# Changing an antibody against a bacterial KOW domain-containing protein

Target, a bacterial KOW domain-containing protein: MYLIHAAPKKIKLILNILKKVEELKVYETKLPDYLFVNVDPSRFLPEEFVTAARIEYFKGSYTTFLKDAGRISELIKKEIYPPGTPVRIVGGRYEGFSGIVKGMSGEKYNVEVSVWGAILRAECPPSEVKKTEARF

Starting antibody Fv: VH: EVQLQQSGPELVKPGASVKMSCKASGYTLTSYIFHWVKQKPGQGLEWIGYINLKNGKTKYNEKFKGKATLTSDKSSSTAYMELSSLASEDSAVYYCARDLFTGGRWYWGQGTLVTVSA VL: NIMMTQSPSSLAVSAGEKVTMSCKSSQSVYNDDEELNYLAWYQQKPGQSPKLLIYWASIRKSGVPDRFTGSGSGTDFTLTISSVQAEDLAVYYCHQSYRGHTFGGGTKLEIK

This is the structural model for those sequences.
């Protein structure tokens, strides 16, 4: 498998080129500056994109891959929960209660928290909220 | 690395036809689209049409329908253009160009000069 | 048909000067889904075939000097040469590839 690393704007352009190549499988990621492909992509890219990117053969055990992915994910932007996402409050004043993300204000979520049948609005840093799979 | 070699200059009489060639060489890319462009002396560029060497499919600028006929030979990586019923307004340099990745990123041949003279 | 209008038709400048030339399309050449403008700039030196400088409005082809910059979106596009050199003597053409193919009339650049 090949890893392509470039500036996020370049990654979007590279993706536009490579998804048109029938011989390639392109694996998009949540990392805006990375793509994975099954074949060496340098043969299918204009030179200006080959020189602007770092293209590496990714070889290793499954354990090594997970470890490297874990280190890379520490450098990525945190997942942003969209409005309507159900969450549990895991810190702060409303710890233990459930809520729904209503949006973001600065770096904090605006969360609509259900407390004993009352609806409250709270500003919660991302470290104090966790997405839940329960609906209702 | 991709090179387009066009056939040599043509001196022809009014009413005649001419057939020119454009051969691709160099390392292999996945693009099979060959465009043709007209340029009268001291004038701008006019798109004539394209041919896809993979399947022989063509598209023409309406202005050149009936004037130009595009054909190809996939085995030799060669595109052809035939101009019919030549008149003085057909005197021009004719370029072929290969679309290597996306529309508009073209690699051009050296051109074929056609001179129509009585 | 999308018409392409270039201005000025010609200009003359001294080496080292900044040059700006315009290309306007009669319809947008911007693809909303891809977020790309299907506009290219070509340089044609005397006696030579056209040479690609810029595609997708702003992407410089490999080997093209940094002094060449493409900008604009939709219907209005600009080619800028930040410090003109003697070898930049040419006619410059814009080209749309959004619907069919149309070249502008060209801008002739002369060096005094």

The target site combines hydrophobic residues (Leu13, Ile17, Phe44, Pro46, Phe49) with charged neighbours such as Lys20 and Glu48, on helices and adjoining loops. Numbering runs sequentially along each chain, without an antibody scheme. All structures and outcomes here are model predictions, untested by experiment. Each round alters the current lead, initially the starting antibody.

## Round 1: heavy-chain L29Q, K54R; light-chain R60Y

How does the antibody fare with these changes in CDR-H1, H2 and L2?

Result: Computed binding goes up sharply, making this the current lead. Heavy-chain Arg54 forms salt bridges with target Glu22 and Glu23, where lysine only grazed Glu22. The other changed residues remain marginal, while CDR-H3 gains packing on target Val21 and Pro46. Charge pairing may help, but no change is isolated.

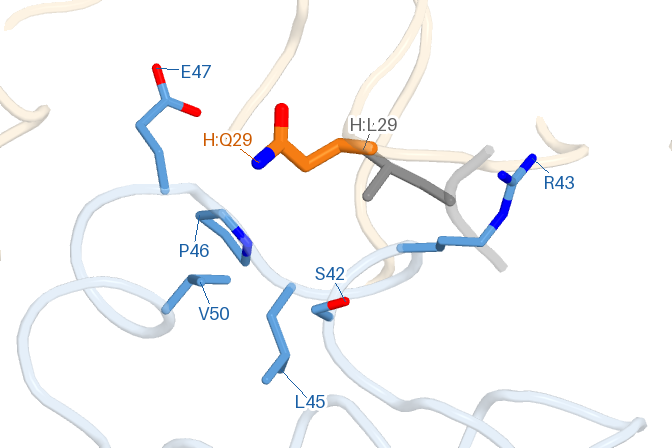
Heavy-chain L29Q near target Ser42, Arg43 and Leu45, with the old side chain (gray) overlaid on the new pose, the new one orange and target residues blue. The close-ups each come from a single predicted structure, whose polar contacts are dashed; the discussion ignores those that don't recur across predictions.

## Round 2: heavy-chain T102F; light-chain L36N, Y38Q, Y55F

What comes of redistributing bulk and polarity?

Result: The predicted effect is strongly negative, and no reliable pose emerges. Possible casualties include hydrogen bonds from light-chain Tyr38 and framework Tyr55 to target Lys20 and Glu48, and heavy-chain Thr102's fit against target Ile17.

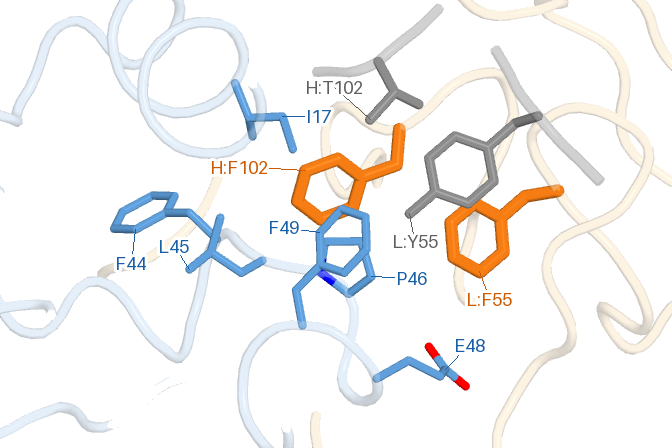
Heavy-chain T102F and light-chain Y55F with target Ile17, Glu48 and Phe49.

## Round 3: heavy-chain Y32L, F101M; light-chain Y38L

What happens when flexible hydrophobic side chains replace rings?

Result: The modelled interface deteriorates badly, leaving the pose uncertain. Leucine cannot reproduce the tyrosines' hydrogen bonds to target Lys20 and the Glu22 backbone. Methionine may also fit target Lys20 and Val21 less well than heavy-chain Phe101.

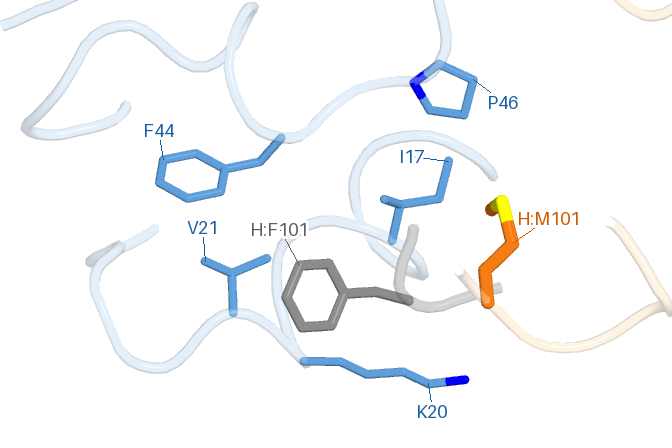
Heavy-chain F101M beside target Lys20 and Val21.

## Round 4: heavy-chain Y32R, F101Y; light-chain L36R, W56Y

How do these arginines and tyrosines fare?

Result: Computed binding goes down steeply, without a dependable pose. In the current lead, light-chain Leu36 rests on target Leu13 and Asn16, and light-chain Trp56 covers target Leu13, Ile17 and Phe49. Added charge and a smaller ring plausibly suit this oily patch poorly.

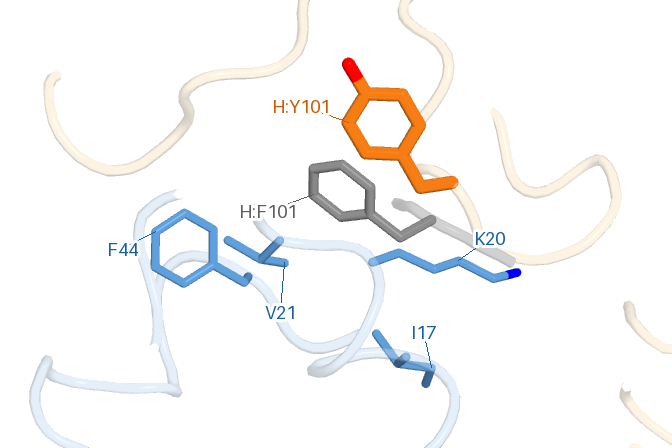
Heavy-chain F101Y with target Ile17, Lys20 and Val21.

## Round 5: heavy-chain T28P, Y32N, R54K, W106Q

What follows from changing every heavy-chain CDR?

Result: A large negative effect is predicted. Heavy-chain Asn32 loses tyrosine's hydrogen bond to the target Glu22 backbone, perhaps for lack of reach, and heavy-chain Lys54 pairs only with target Glu22. The pose shifts, and CDR-H3 loses packing on target Lys20, Val21 and Pro46.

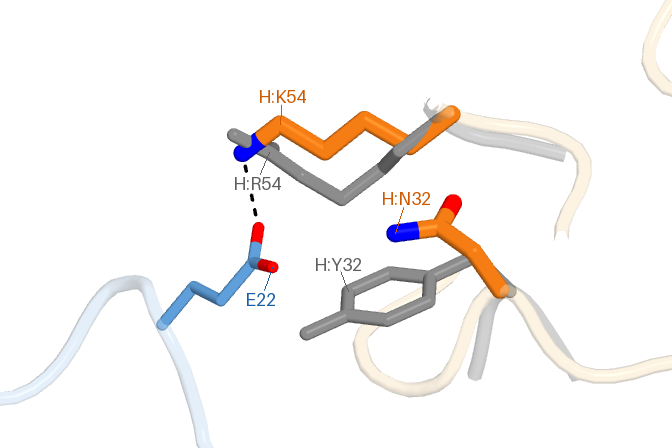
Heavy-chain R54K and Y32N near target Glu22, with the old binder overlaid on the new pose.

## Round 6: heavy-chain R54K, L100W, F101Y

What do larger CDR-H3 side chains do alongside lysine in CDR-H2?

Result: The modelled interface improves, and these changes are kept. Heavy-chain Trp100 spans target Phe44, Leu45 and Pro46, where leucine covered only Pro46. Heavy-chain Tyr101 keeps the packing against target Lys20 and Val21 and adds a backbone hydrogen bond with Lys20. Together these gains probably outweigh the lost salt bridge to target Glu23.

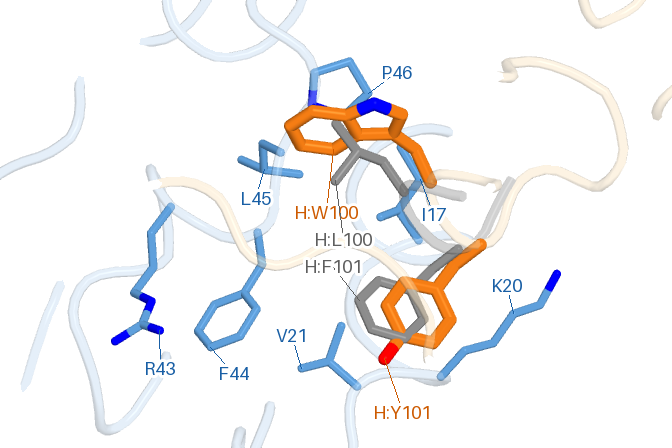
Heavy-chain F101Y and L100W with target Lys20, Val21, Phe44, Leu45 and Pro46.

## Round 7: heavy-chain Y101F; light-chain L36F, Y60K, K61Y

What is the effect of rearranging aromatic residues?

Result: Computed binding goes far down, and the antibody cannot be placed reliably. Heavy-chain Tyr101's hydrogen bond with target Lys20 may be lost, and light-chain Phe36 may crowd target Asn16. The replaced CDR-L2 residues only brushed target Glu48.

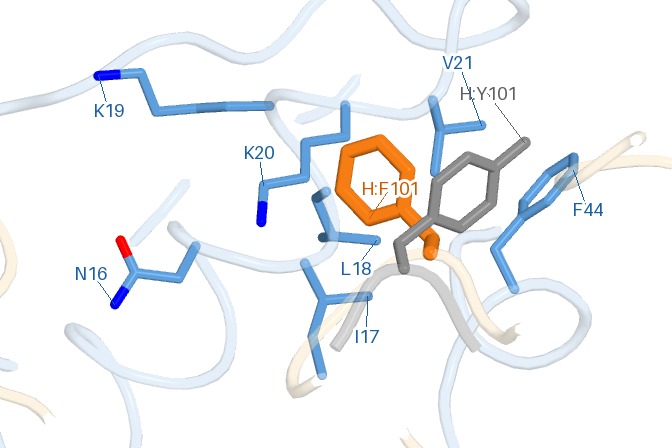
Heavy-chain Y101F near target Lys20 and Val21, with the variant overlaid on the earlier pose.

## Round 8: heavy-chain T28G, Q29L, W100E

How does the site respond to these CDR-H1 and H3 changes?

Result: The modelled interface deteriorates greatly, and none of the new residues holds a steady contact. Heavy-chain Thr28 lay against target Arg43, while heavy-chain Gln29 by now hydrogen-bonded to target Glu23 and Arg43. Charged glutamate seems a poor substitute for tryptophan on target Phe44, Leu45 and Pro46.

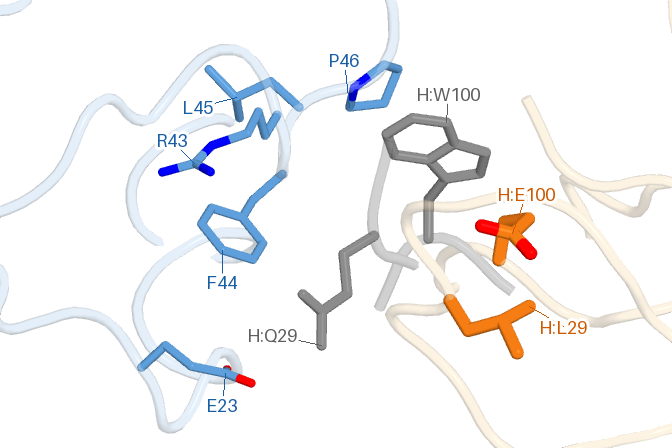
Heavy-chain W100E and Q29L with target Glu23, Arg43, Phe44 and Pro46.

## Round 9: heavy-chain W100Y, T102I; light-chain L36F

What happens when these packing residues change shape?

Result: The predicted effect is heavily negative. With no trustworthy pose, the cause is unclear. Tyrosine may cover target Phe44 through Pro46 less fully, or the larger replacements may crowd target Ile17 and Asn16.

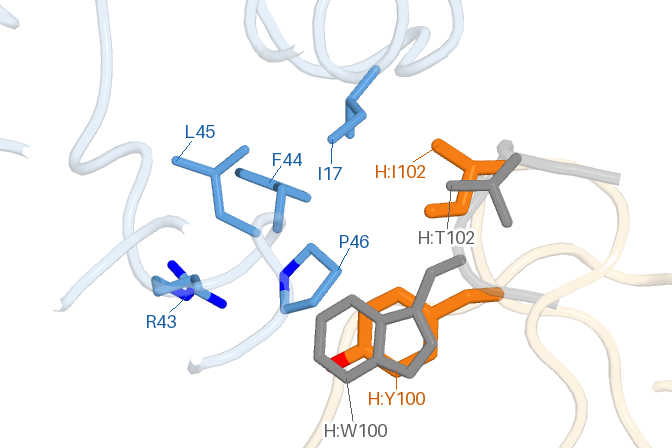
Heavy-chain W100Y and T102I beside target Ile17, Phe44 and Pro46.

## Round 10: heavy-chain T28I, Y101E; light-chain Y38F

How does a set that places an acid near target Lys20 fare?

Result: Computed binding goes down markedly. Heavy-chain Glu101 retains the backbone hydrogen bond and packing with target Lys20, but forms no salt bridge and leaves target Val21. CDR-H1 also loses packing and a backbone hydrogen bond with target Arg43. Nearby opposite charges evidently need not pair.

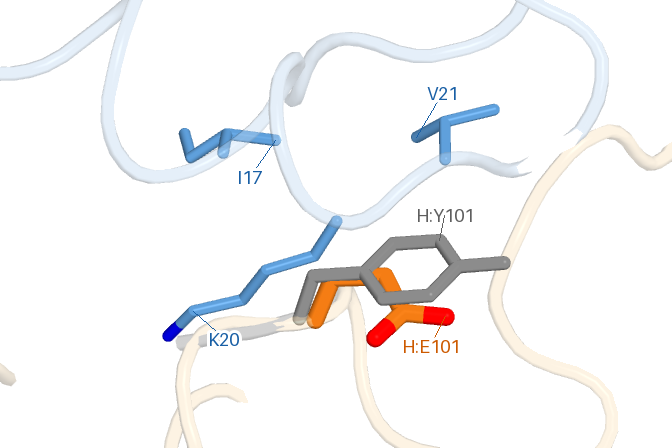
Heavy-chain Y101E with target Ile17, Lys20 and Val21.

## Round 11: heavy-chain K54R; light-chain E35R, Y60H

What does a more positively charged surface do?

Result: The modelled interface deteriorates severely, with no credible pose. Light-chain Glu35 in CDR-L1 formed a salt bridge with target Lys12, so arginine there may be repelled. Heavy-chain Arg54, present in an earlier lead, is a less likely cause.

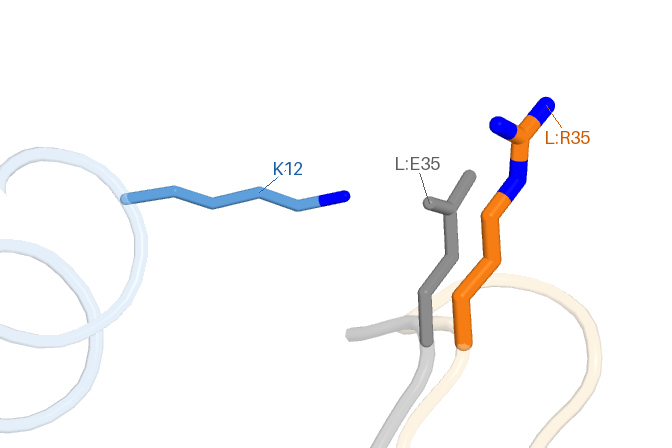
Light-chain E35R near target Lys12, with the variant overlaid on the earlier pose.

## Round 12: heavy-chain T28P; light-chain L36V, K61R, H101N

What comes of a CDR-H1 proline plus a change in each light-chain CDR?

Result: The predicted effect is positive, and this becomes the current lead. Proline preserves packing on target Arg43, while light-chain Val36 touches target Asn16 more lightly than leucine did. Light-chain Arg61 makes little contact and Asn101 no steady one.

Light-chain Asp33 and Glu34 gain backbone hydrogen bonds with target Lys12 and Asn16, and light-chain Trp56 regains target Phe49, although the Lys12 salt bridge disappears. The smaller valine may let CDR-L1 settle, but the credit cannot be assigned.

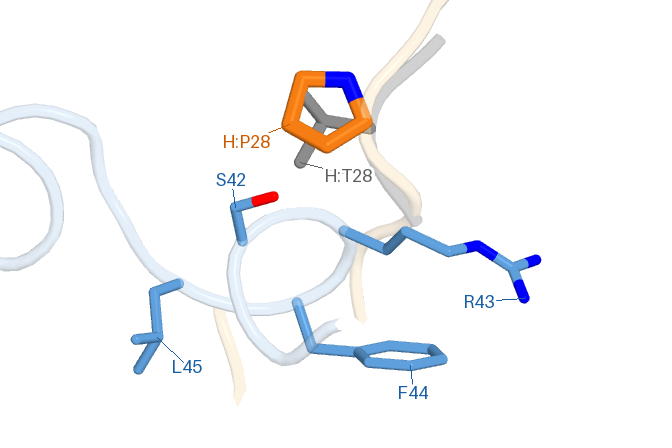
Heavy-chain T28P beside target Arg43 and Phe44.

## Round 13: heavy-chain Y32F; light-chain D33T, Y55W, S62G

What follows from replacing these hydrogen-bonding residues?

Result: Computed binding goes down substantially. Light-chain Trp55 keeps tyrosine's contacts and adds target Pro46, but the other changed positions lose their hydrogen bonds with target Glu23, Lys12 and Glu48. CDR-L2 also sheds packing on target Leu13 and Phe49. These losses apparently dominate.

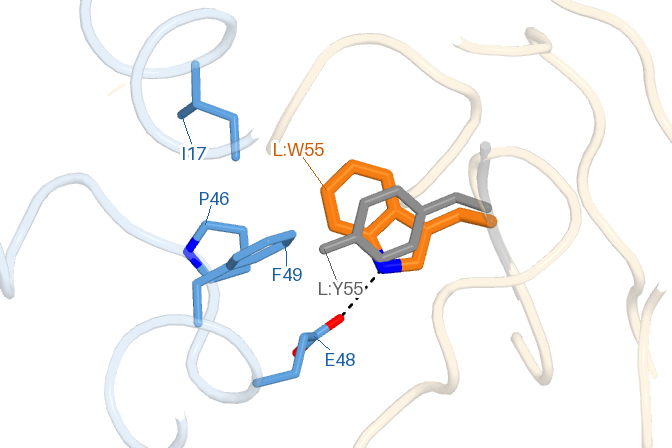
Light-chain Y55W with target Pro46, Glu48 and Phe49.

## Round 14: heavy-chain W100I, T102A; light-chain Y38R

How do smaller CDR-H3 side chains fare with a CDR-L1 arginine?

Result: The predicted effect is sharply negative, and the pose is unresolved. Smaller residues probably cover target Ile17 and Phe44 through Pro46 less fully, while arginine may repel target Lys20, formerly tyrosine's hydrogen-bond partner.

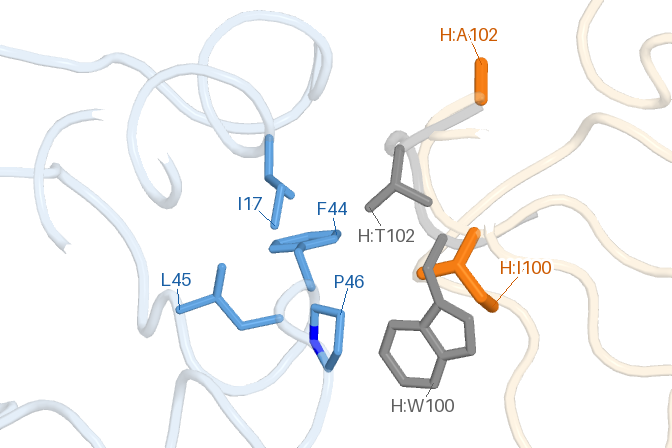
Heavy-chain W100I and T102A near target Ile17, Phe44 and Pro46, with the variant overlaid on the earlier pose.

## What this target wants from a binder

The best design combines the changes of rounds 1, 6 and 12: VH: EVQLQQSGPELVKPGASVKMSCKASGYPQTSYIFHWVKQKPGQGLEWIGYINLKNGKTKYNEKFKGKATLTSDKSSSTAYMELSSLASEDSAVYYCARDWYTGGRWYWGQGTLVTVSA VL: NIMMTQSPSSLAVSAGEKVTMSCKSSQSVYNDDEEVNYLAWYQQKPGQSPKLLIYWASIYRSGVPDRFTGSGSGTDFTLTISSVQAEDLAVYYCHQSYRGNTFGGGTKLEIK

Its computed binding is far above the start's, though the predicted interface is only moderately certain.

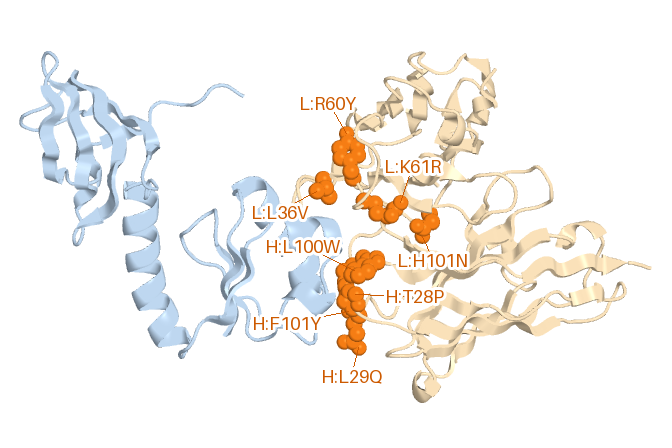
The final complex, with the target pale blue, the binder pale orange and side chains differing from the start as orange spheres.

The predictions favor broad aromatic coverage: heavy-chain Trp100 on target Phe44 through Pro46, heavy-chain Tyr101 on target Lys20 and Val21, and light-chain Tyr55 and Trp56, helped by Ile59, across target Leu13, Ile17 and Phe49. They favor compact residues at heavy-chain 102 and light-chain 36.

Around this core, they favor polar partners. Heavy-chain Gln29, Tyr32, Lys54 and Arg105 meet target Arg43, Glu23, Glu22 and Glu48, respectively. Light-chain Glu34 and Tyr38 hold target Lys20, and light-chain Tyr55 and Ser62 hold target Glu48.

They disfavor shrinking or charging the aromatic core, removing hydrogen-bonding groups, and placing positive charge near target Lys12 or Lys20. Because every round combines changes, each single-position preference remains an inference.